# Editing a nanobody against phosphomannomutase, one variant at a time

The target is phosphomannomutase from an Anaerolineae bacterium, possibly a single domain of it. Enzymes of this family interconvert mannose-6-phosphate and mannose-1-phosphate. The binder is a nanobody. Structures and outcomes alike were computed; no change in binding was checked by experiment.

Target sequence: MWVEINEYSINVNKINALSAYSKYGDYQHNRDKLCYYIYVLLDGGRLDIEFETEEQCKTEIGRIKAEVSKALG

Starting binder sequence: QVQLQESGGGLVQPGGSLRLSCAASGDIIAIQPAGWYRQAPGHQRELVAVKRGPFTTDYTESVKGRFTISRDNARKMVYLQMNSLKPEDTAVYYCNAELLVESGGRFSNENYWGQGTQVTVSS

Here is the predicted structure of the unmutated complex.
Amino acid sequence: MWVEINEYSINVNKINALSAYSKYGDYQHNRDKLCYYIYVLLDGGRLDIEFETEEQCKTEIGRIKAEVSKALG
Amino acid sequence: QVQLQESGGGLVQPGGSLRLSCAASGDIIAIQPAGWYRQAPGHQRELVAVKRGPFTTDYTESVKGRFTISRDNARKMVYLQMNSLKPEDTAVYYCNAELLVESGGRFSNENYWGQGTQVTVSS
Repeated sequence: MWVEINEYSINVNKINALSAYSKYGDYQHNRDKLCYYIYVLLDGGRLDIEFETEEQCKTEIGRIKAEVSKALG
Repeated sequence: QVQLQESGGGLVQPGGSLRLSCAASGDIIAIQPAGWYRQAPGHQRELVAVKRGPFTTDYTESVKGRFTISRDNARKMVYLQMNSLKPEDTAVYYCNAELLVESGGRFSNENYWGQGTQVTVSS
């Protein structure tokens, strides 16, 4: 069973955690820009998926959590 | 084996264009972030461009408006389109990326560098 998150297709059985967060950029021109992410924790690794707005990020994590809950029953 | 390999460097006249490619090979799930660095003789390696995601891209000031970084996660490729090239752009260009890789059902996020590709801009 797979969930689609932007350009990624992730096996729901490999997802240990999902979380939304925001952070300022690490580079000179991005240090003042707040960016929005969904954190996907896998066994040993992670994927951070970037969103343009906080609202898009919050909407998407709600959708993903619902899809994962439905797939895992 | 997981690795990054650059291509597309060469000799070009001032005002010309080149497109650099960086291919990530191996069992790779995702490329995030990815960037291009360059090193001229007698100088330290410097950031040229970095892309963390679709909306987060940054460039060193001297290449803004001339260079464009892009990424194709499906093909595991990172690109640098270089336009309006100047002699001061002459350097070895390196791809750097954090790769999400899988082995034996476990994942890891690992940072890799390519071997470099020479770009020479001269009349």

Residues are numbered sequentially along each chain, not by an antibody scheme.

In the starting model, the binder's CDR2 lay along a target strand and the loop after it, with F55 against E50, F51 and E52. T56 hydrogen-bonded to E50, while V50 and D58 sat near the target's Y27. In CDR3, L100 covered the target's L42, G45, R46 and L47, F107 rested on K14, L42 and D43, and R106 formed a salt bridge with D43. The side chain of N109 hydrogen-bonded to the backbone of R46. Framework residues R71 and N73 reached E7 and Y8 on the target.

Each variant below was built on the current lead, meaning the best design so far, and compared with it.

## T57->E/S103->R

These substitutions fell in CDR2 (57) and CDR3 (103). The complex formed by the target and the binder bearing T57->E/S103->R was likely tighter than with the starting design, so both were carried forward. Threonine 57 had only grazed the target's N30; with glutamate there, the binder's backbone hydrogen-bonded to N30. That bond did not involve the new acidic side chain, and R103, like S103, had no lasting contact with the target. The contacts therefore leave much of the gain unexplained.

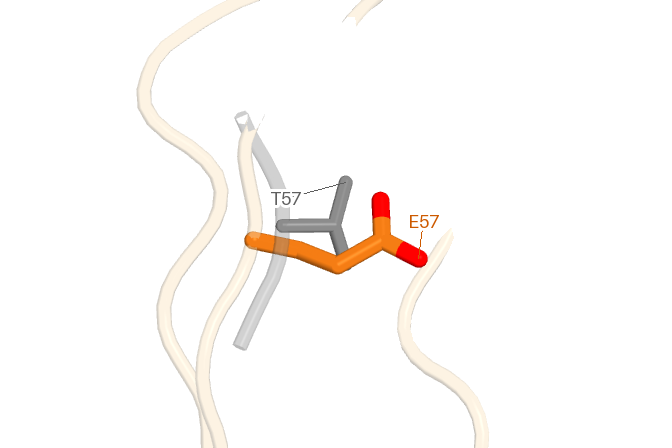
Close-up of T57->E, with the old side chain in gray and the new one in orange; target residues would be blue, but none is close enough to be drawn. These views use one predicted model apiece and draw its polar contacts as dashes; the text counts only contacts that most of the models share.

## N109->D

This substitution sat near the end of CDR3. The N109->D variant, set against the current lead, was predicted to be a much weaker binder of the target, and N109 stayed. The asparagine side chain had hydrogen-bonded to the backbone of the target's R46. With aspartate, the model could not settle on a reliable placement, so there were no new contacts to read. Swapping a neutral amide for a negative charge probably disrupted that polar contact.

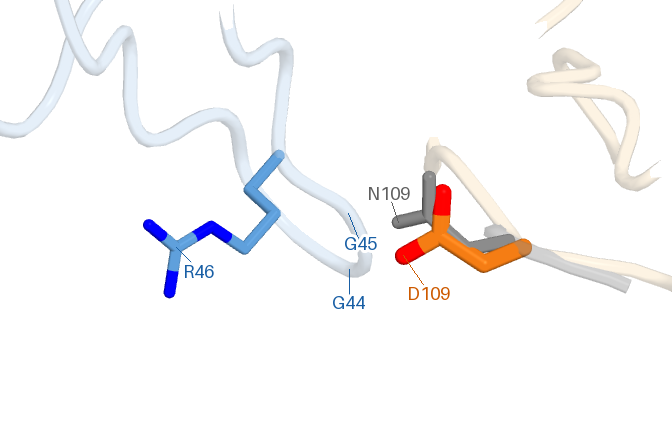
Close-up of N109->D, with target residues G44, G45 and R46.

## E57->K/L100->F

One substitution was in CDR2, the other in CDR3. With E57->K/L100->F, predicted binding came out far weaker than for the current lead, which was kept. K57 preserved the backbone hydrogen bond to the target's N30. F100 touched more of the target than L100 had, spreading over L42, G45, R46 and L47, while the binder's T56 lost its packing on E50. Extra contact at 100 evidently did not rescue the pair, and the contacts do not show which substitution did the harm.

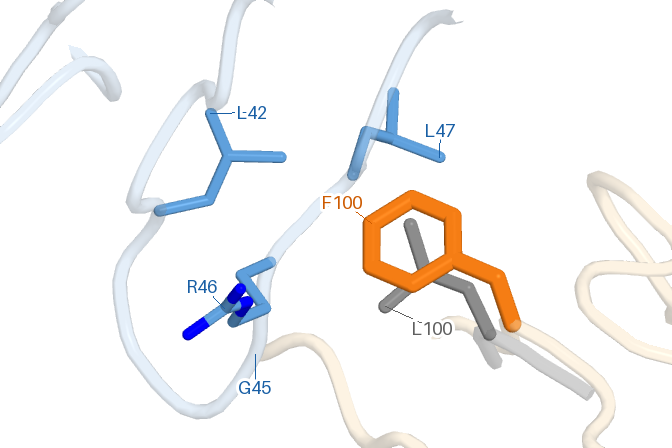
Close-up of L100->F, with target residues L42, G45, R46 and L47.

## R106->K

Residue 106 lies in CDR3, facing the target's D43. Predicted affinity for the R106->K variant stayed about the same, and the current lead was left unchanged. Arginine had both packed against D43 and formed a salt bridge with it; lysine kept the packing but not the salt bridge. Elsewhere, the binder's N73 gained a hydrogen bond to Y8. Lysine is also positively charged, which may be why the acidic neighbor tolerated the exchange.

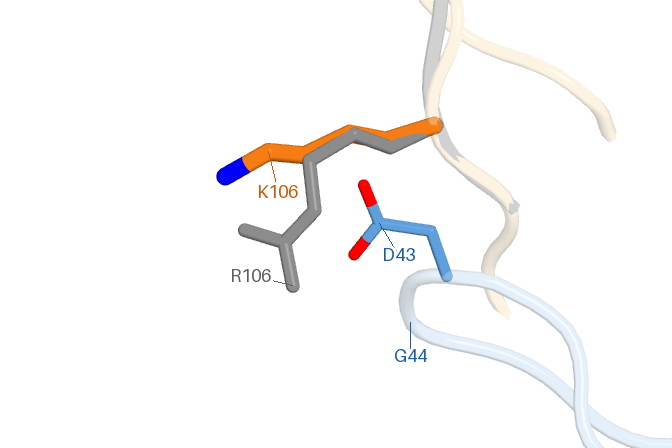
Close-up of R106->K, with target residues D43 and G44.

## S108->R

This CDR3 position sits beside the target's G44 and G45. The complex formed by the target and the binder bearing S108->R was likely looser than with the current lead, so serine was retained. Both side chains made only glancing contact with the two glycines. The neighboring F107 gained a backbone pairing with G45, but the binder's R52 lost its salt bridge with the target's D26. A long, charged side chain probably had little to gain beside glycines, which offer no side chains to partner it.

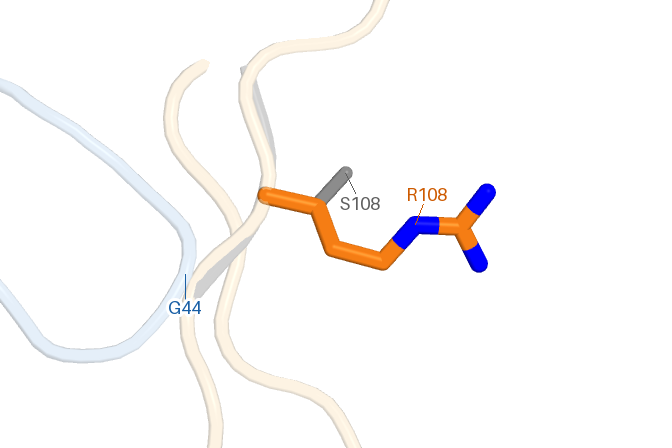
Close-up of S108->R, with target residue G44.

## T56->V/R106->L

The first substitution was in CDR2, the second in CDR3. The T56->V/R106->L variant, set against the current lead, was predicted to be a weaker binder of the target, and neither substitution was adopted. V56 packed on the target's E50 and F51 but lost threonine's side-chain hydrogen bond to E50. L106 still packed on D43, without the salt bridge. The whole pose shifted, and the backbone hydrogen bond from the binder's F55 to E50 disappeared. Both changes put a greasy side chain beside an acid, a plausible reason for the loss, though their effects cannot be separated.

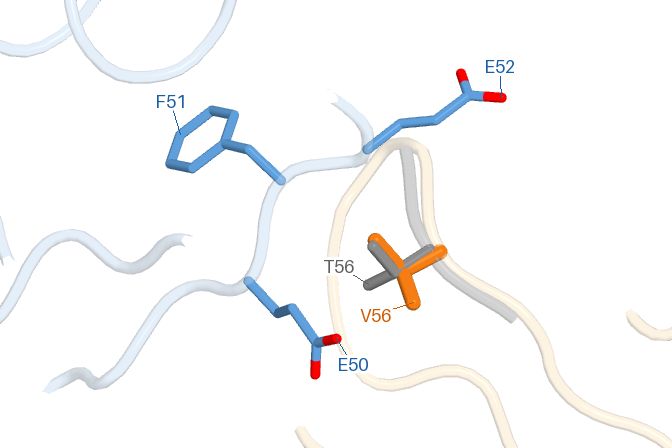
Close-up of T56->V, with the old binder laid onto the new pose and target residues E50, F51 and E52.

## R52->A/P54->L/E98->D/R106->K

Two of these substitutions were in CDR2 and two in CDR3. With R52->A/P54->L/E98->D/R106->K, predicted binding came out stronger than for the current lead, and all four were carried forward. R52 had bridged to the target's D26 but also sat close to the like-charged K23; A52 kept only the packing on Y27. L54 packed on N6 and made a backbone hydrogen bond to E50, where P54 had merely brushed E50. Position 98 had no lasting contact either way, and R106->K had been neutral on its own. Relief of the repulsion near K23 may have helped, but the set was never split.

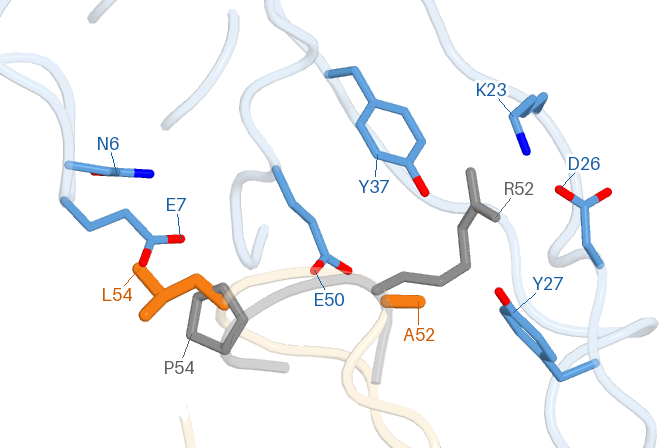
Close-up of R52->A and P54->L, with target residues N6, E7, K23, D26, Y27, Y37 and E50.

## F55->M/K106->N

These substitutions touched the middle of CDR2 and the D43-facing position in CDR3. Predicted affinity for the F55->M/K106->N variant went down sharply, and the current lead stood. F55 had packed on the target's E50, F51 and E52 and bonded to E50 through its backbone, while K106 had packed on D43. The variant gave no trustworthy pose, so its new contacts are unknown. The pair removed both an aromatic ring and a positive charge, and either loss could have mattered.

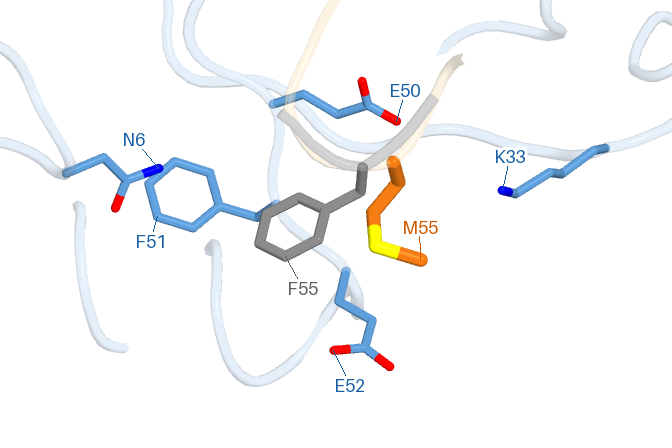
Close-up of F55->M, with target residues N6, K33, E50, F51 and E52.

## P33->R

Position 33 is in CDR1, close to the target's Y27. The complex formed by the target and the binder bearing P33->R was likely tighter than with the current lead, and R33 was carried forward. Arginine grazed Y27 much as proline had. Around it, the binder's T56 began packing on Y27, while Q32 lost a hydrogen bond to Y8. These small exchanges do not really account for the gain.

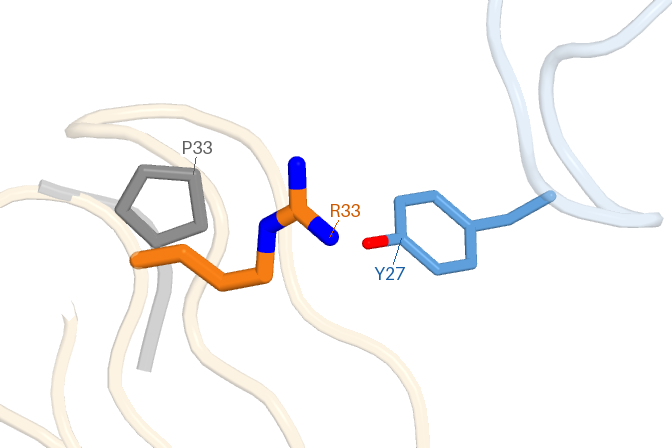
Close-up of P33->R, with target residue Y27.

## F55->A

This substitution returned to the center of CDR2. The F55->A variant, set against the current lead, was predicted to be a far weaker binder of the target, so phenylalanine stayed. A55 touched only E52, losing the packing on E50 and F51 and the backbone hydrogen bond to E50. T56 beside it lost its own backbone bond to E50. Alanine is probably just too small to fill the space of the aromatic ring.

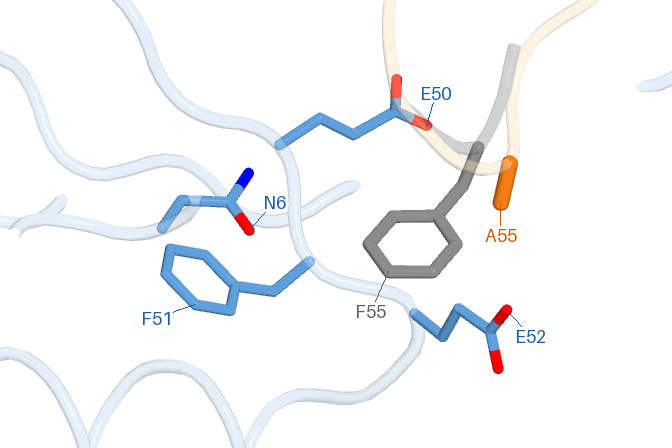
Close-up of F55->A, with target residues N6, E50, F51 and E52.

## F55->E

Here the same CDR2 position received an acid. With F55->E, predicted binding came out much weaker than for the current lead, which was retained. E55 still packed on the target's E52, but with two negative charges close together. The backbone hydrogen bonds from positions 55 and 56 to E50 were gone, as was the packing of the binder's L54 on N6. Charge repulsion from the acidic target strand is the likely cause.

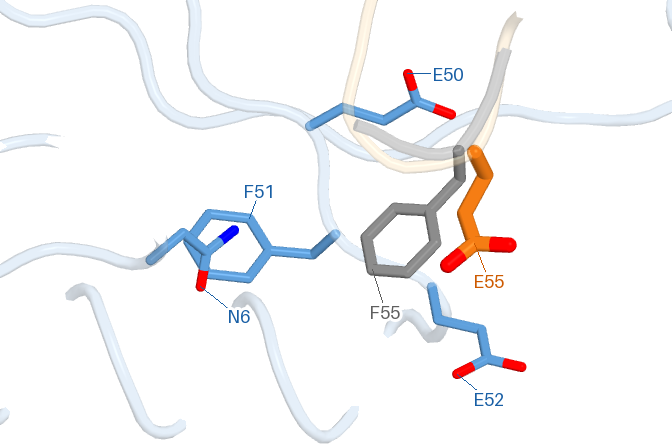
Close-up of F55->E, with target residues N6, E50, F51 and E52.

## A52->F

Position 52, in CDR2, faces the target's Y27. Predicted affinity for the A52->F variant went down, and A52 was kept. F52 still packed on Y27, but the binder's V50 no longer did. The backbone hydrogen bond from E57 moved from H29 to N30, and D58 gained one to H29. The larger ring may have crowded its neighbors away from Y27.

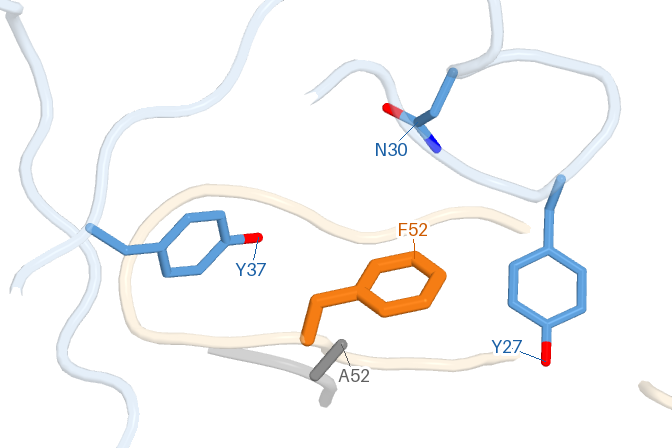
Close-up of A52->F, with target residues Y27, N30 and Y37.

## F55->L/D58->Y/F107->P/S108->V

This variant changed two positions in CDR2 and two in CDR3. The complex formed by the target and the binder bearing F55->L/D58->Y/F107->P/S108->V was likely much looser than with the current lead, and none was adopted. L55 kept the backbone bond to E50 but lost contact with F51. Y58 packed on Y27 but no longer on H29. P107 lost K14, and its backbone pairing moved from D43 to G45; V108 still made only slight contact. Losing aromatic rings at 55 and 107 may have contributed, but no single change can be blamed.

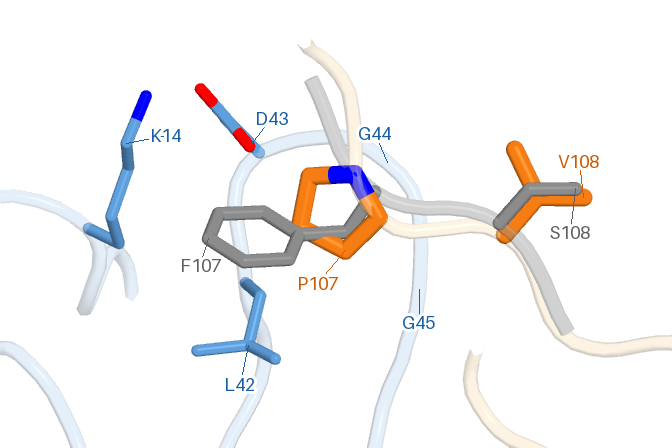
Close-up of F107->P and S108->V, with target residues K14, L42, D43, G44 and G45.

## F55->Y/T56->I

These neighboring CDR2 residues both lie along the target's E50. The F55->Y/T56->I variant, set against the current lead, was predicted to be a weaker binder of the target, so F55 and T56 remained. Y55 reproduced the contacts of F55. I56 kept its backbone bond to E50 and added packing on C35 and E50, but lost the side-chain hydrogen bond to E50. That missing polar contact is a reasonable suspect, although the extra hydroxyl on Y55 cannot be excluded.

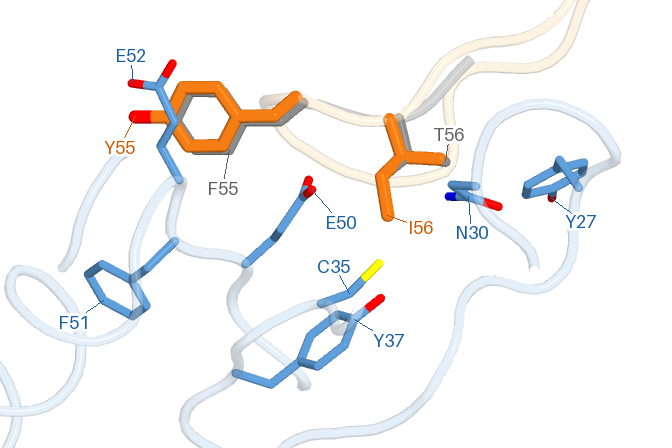
Close-up of F55->Y and T56->I, with target residues Y27, N30, C35, Y37, E50, F51 and E52.

## R33->Y

This substitution revisited CDR1 near the target's Y27. With R33->Y, predicted binding came out weaker than for the current lead, and arginine was kept. Y33 had no lasting contact with the target. The side chain of Q32 gained a hydrogen bond to the backbone of D48, while E57 lost its backbone bond to H29. Arginine's positive charge may be useful here, but the contacts offer little direct support.

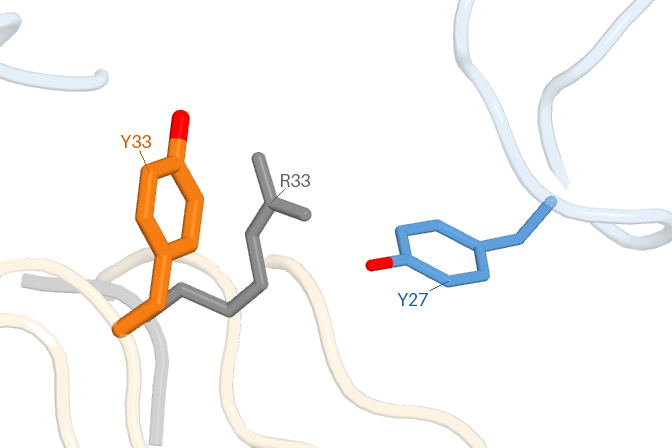
Close-up of R33->Y, with target residue Y27.

## G105->A/F107->R

Both substitutions were in CDR3, around the target's K14 and D43. Predicted affinity for the G105->A/F107->R variant went down, and the current lead was unchanged. A105 made only light contact with K14 and D43. R107 kept packing on K14 and L42 and paired through its backbone with D43 and G45, but it placed a positive charge near K14, and K106 lost its packing on D43. Repulsion from K14 probably hurt, though G105->A was not tested alone.

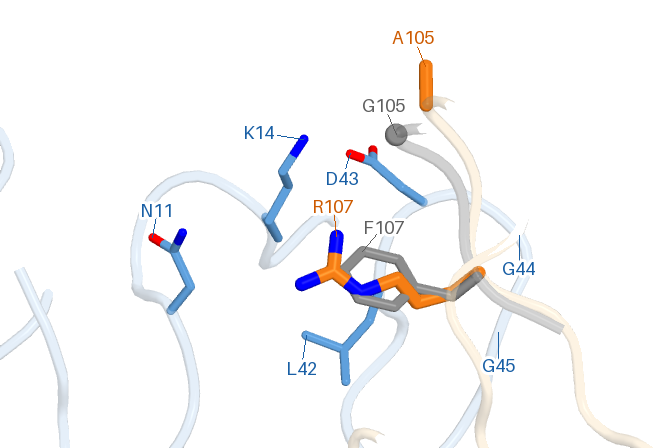
Close-up of G105->A and F107->R, with target residues N11, K14, L42, D43, G44 and G45.

## D58->V/L100->K

One substitution was in CDR2, the other in CDR3. The complex formed by the target and the binder bearing D58->V/L100->K was likely much looser than with the current lead, so both original residues stayed. D58 had packed on the target's Y27 and H29, and L100 on L42, G45 and L47. No dependable pose emerged for the variant. A charged lysine is probably a poor match for the leucines around position 100, but the loss of D58 may also have counted.

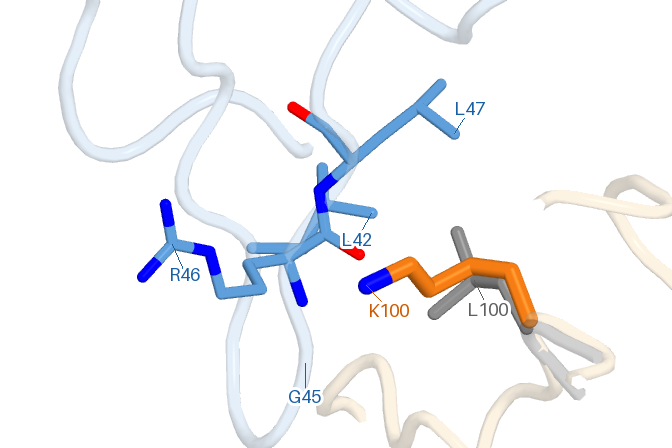
Close-up of L100->K, with the variant laid onto the earlier design's pose and target residues L42, G45, R46 and L47.

## L100->F/S108->Y

Both substitutions were in CDR3, over the target's leucines and glycines. The L100->F/S108->Y variant, set against the current lead, was predicted to be a much weaker binder of the target, and neither was adopted. F100 covered L42, G45 and L47 and added R46, while Y108 still only skimmed G44 and G45. Away from the changes, the binder's I31, R71 and N73 all lost contacts with Y8. The added bulk may have disturbed the fit elsewhere, with the two substitutions inseparable.

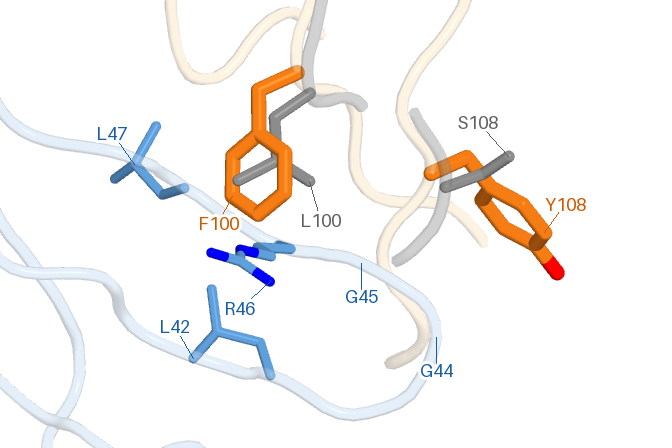
Close-up of L100->F and S108->Y, with target residues L42, G44, G45, R46 and L47.

## The best design

The overall best was the lead that emerged from P33->R. It carried T57->E, S103->R, R52->A, P54->L, E98->D, R106->K and P33->R, and was predicted to bind far more strongly than the starting design.

Best binder sequence: QVQLQESGGGLVQPGGSLRLSCAASGDIIAIQRAGWYRQAPGHQRELVAVKAGLFTEDYTESVKGRFTISRDNARKMVYLQMNSLKPEDTAVYYCNADLLVERGGKFSNENYWGQGTQVTVSS

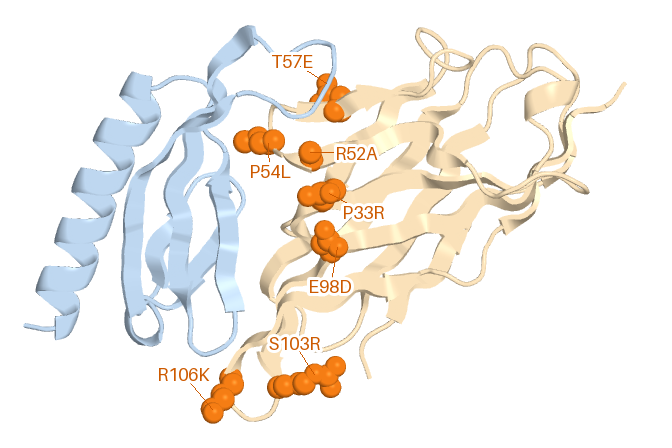
The whole final complex, with the target in pale blue, the binder in pale orange, and the side chains that differ from the start as orange spheres.

## What this target wants from a binder

The predictions favor an aromatic residue at the center of CDR2. F55 lies against the target's E50, F51 and E52; alanine and glutamate each cost a great deal there on their own. Methionine, leucine and tyrosine also appeared only in weaker variants, but always with other changes. Next to it, threonine at 56 looks best, since it can hydrogen-bond to E50; valine and isoleucine cannot, though neither was tested alone.

Near the target's Y27, the predictions favor a small residue at 52, with phenylalanine a clear step down, and arginine at 33 over proline or tyrosine, for reasons the contacts do not settle. Leucine at 54 and glutamate at 57 arrived in favorable sets, so their own shares are unknown. D58 is best left alone, as its replacements appeared only in losing combinations.

In CDR3, the predictions favor leucine at 100 over the target's L42 and L47, and phenylalanine at 107 beside K14, L42 and D43, although the alternatives there were always tested in company. N109 has firmer support: changing it to aspartate alone was very costly. At 106, facing D43, arginine and lysine were interchangeable, so a positive charge seems a sensible choice. Serine at 108 is the safer option beside G44 and G45.

The things to avoid are acids facing E50 and E52, positive charge close to K14 or K23, and bulk added for its own sake. More contact at one position often came with a weaker predicted complex overall.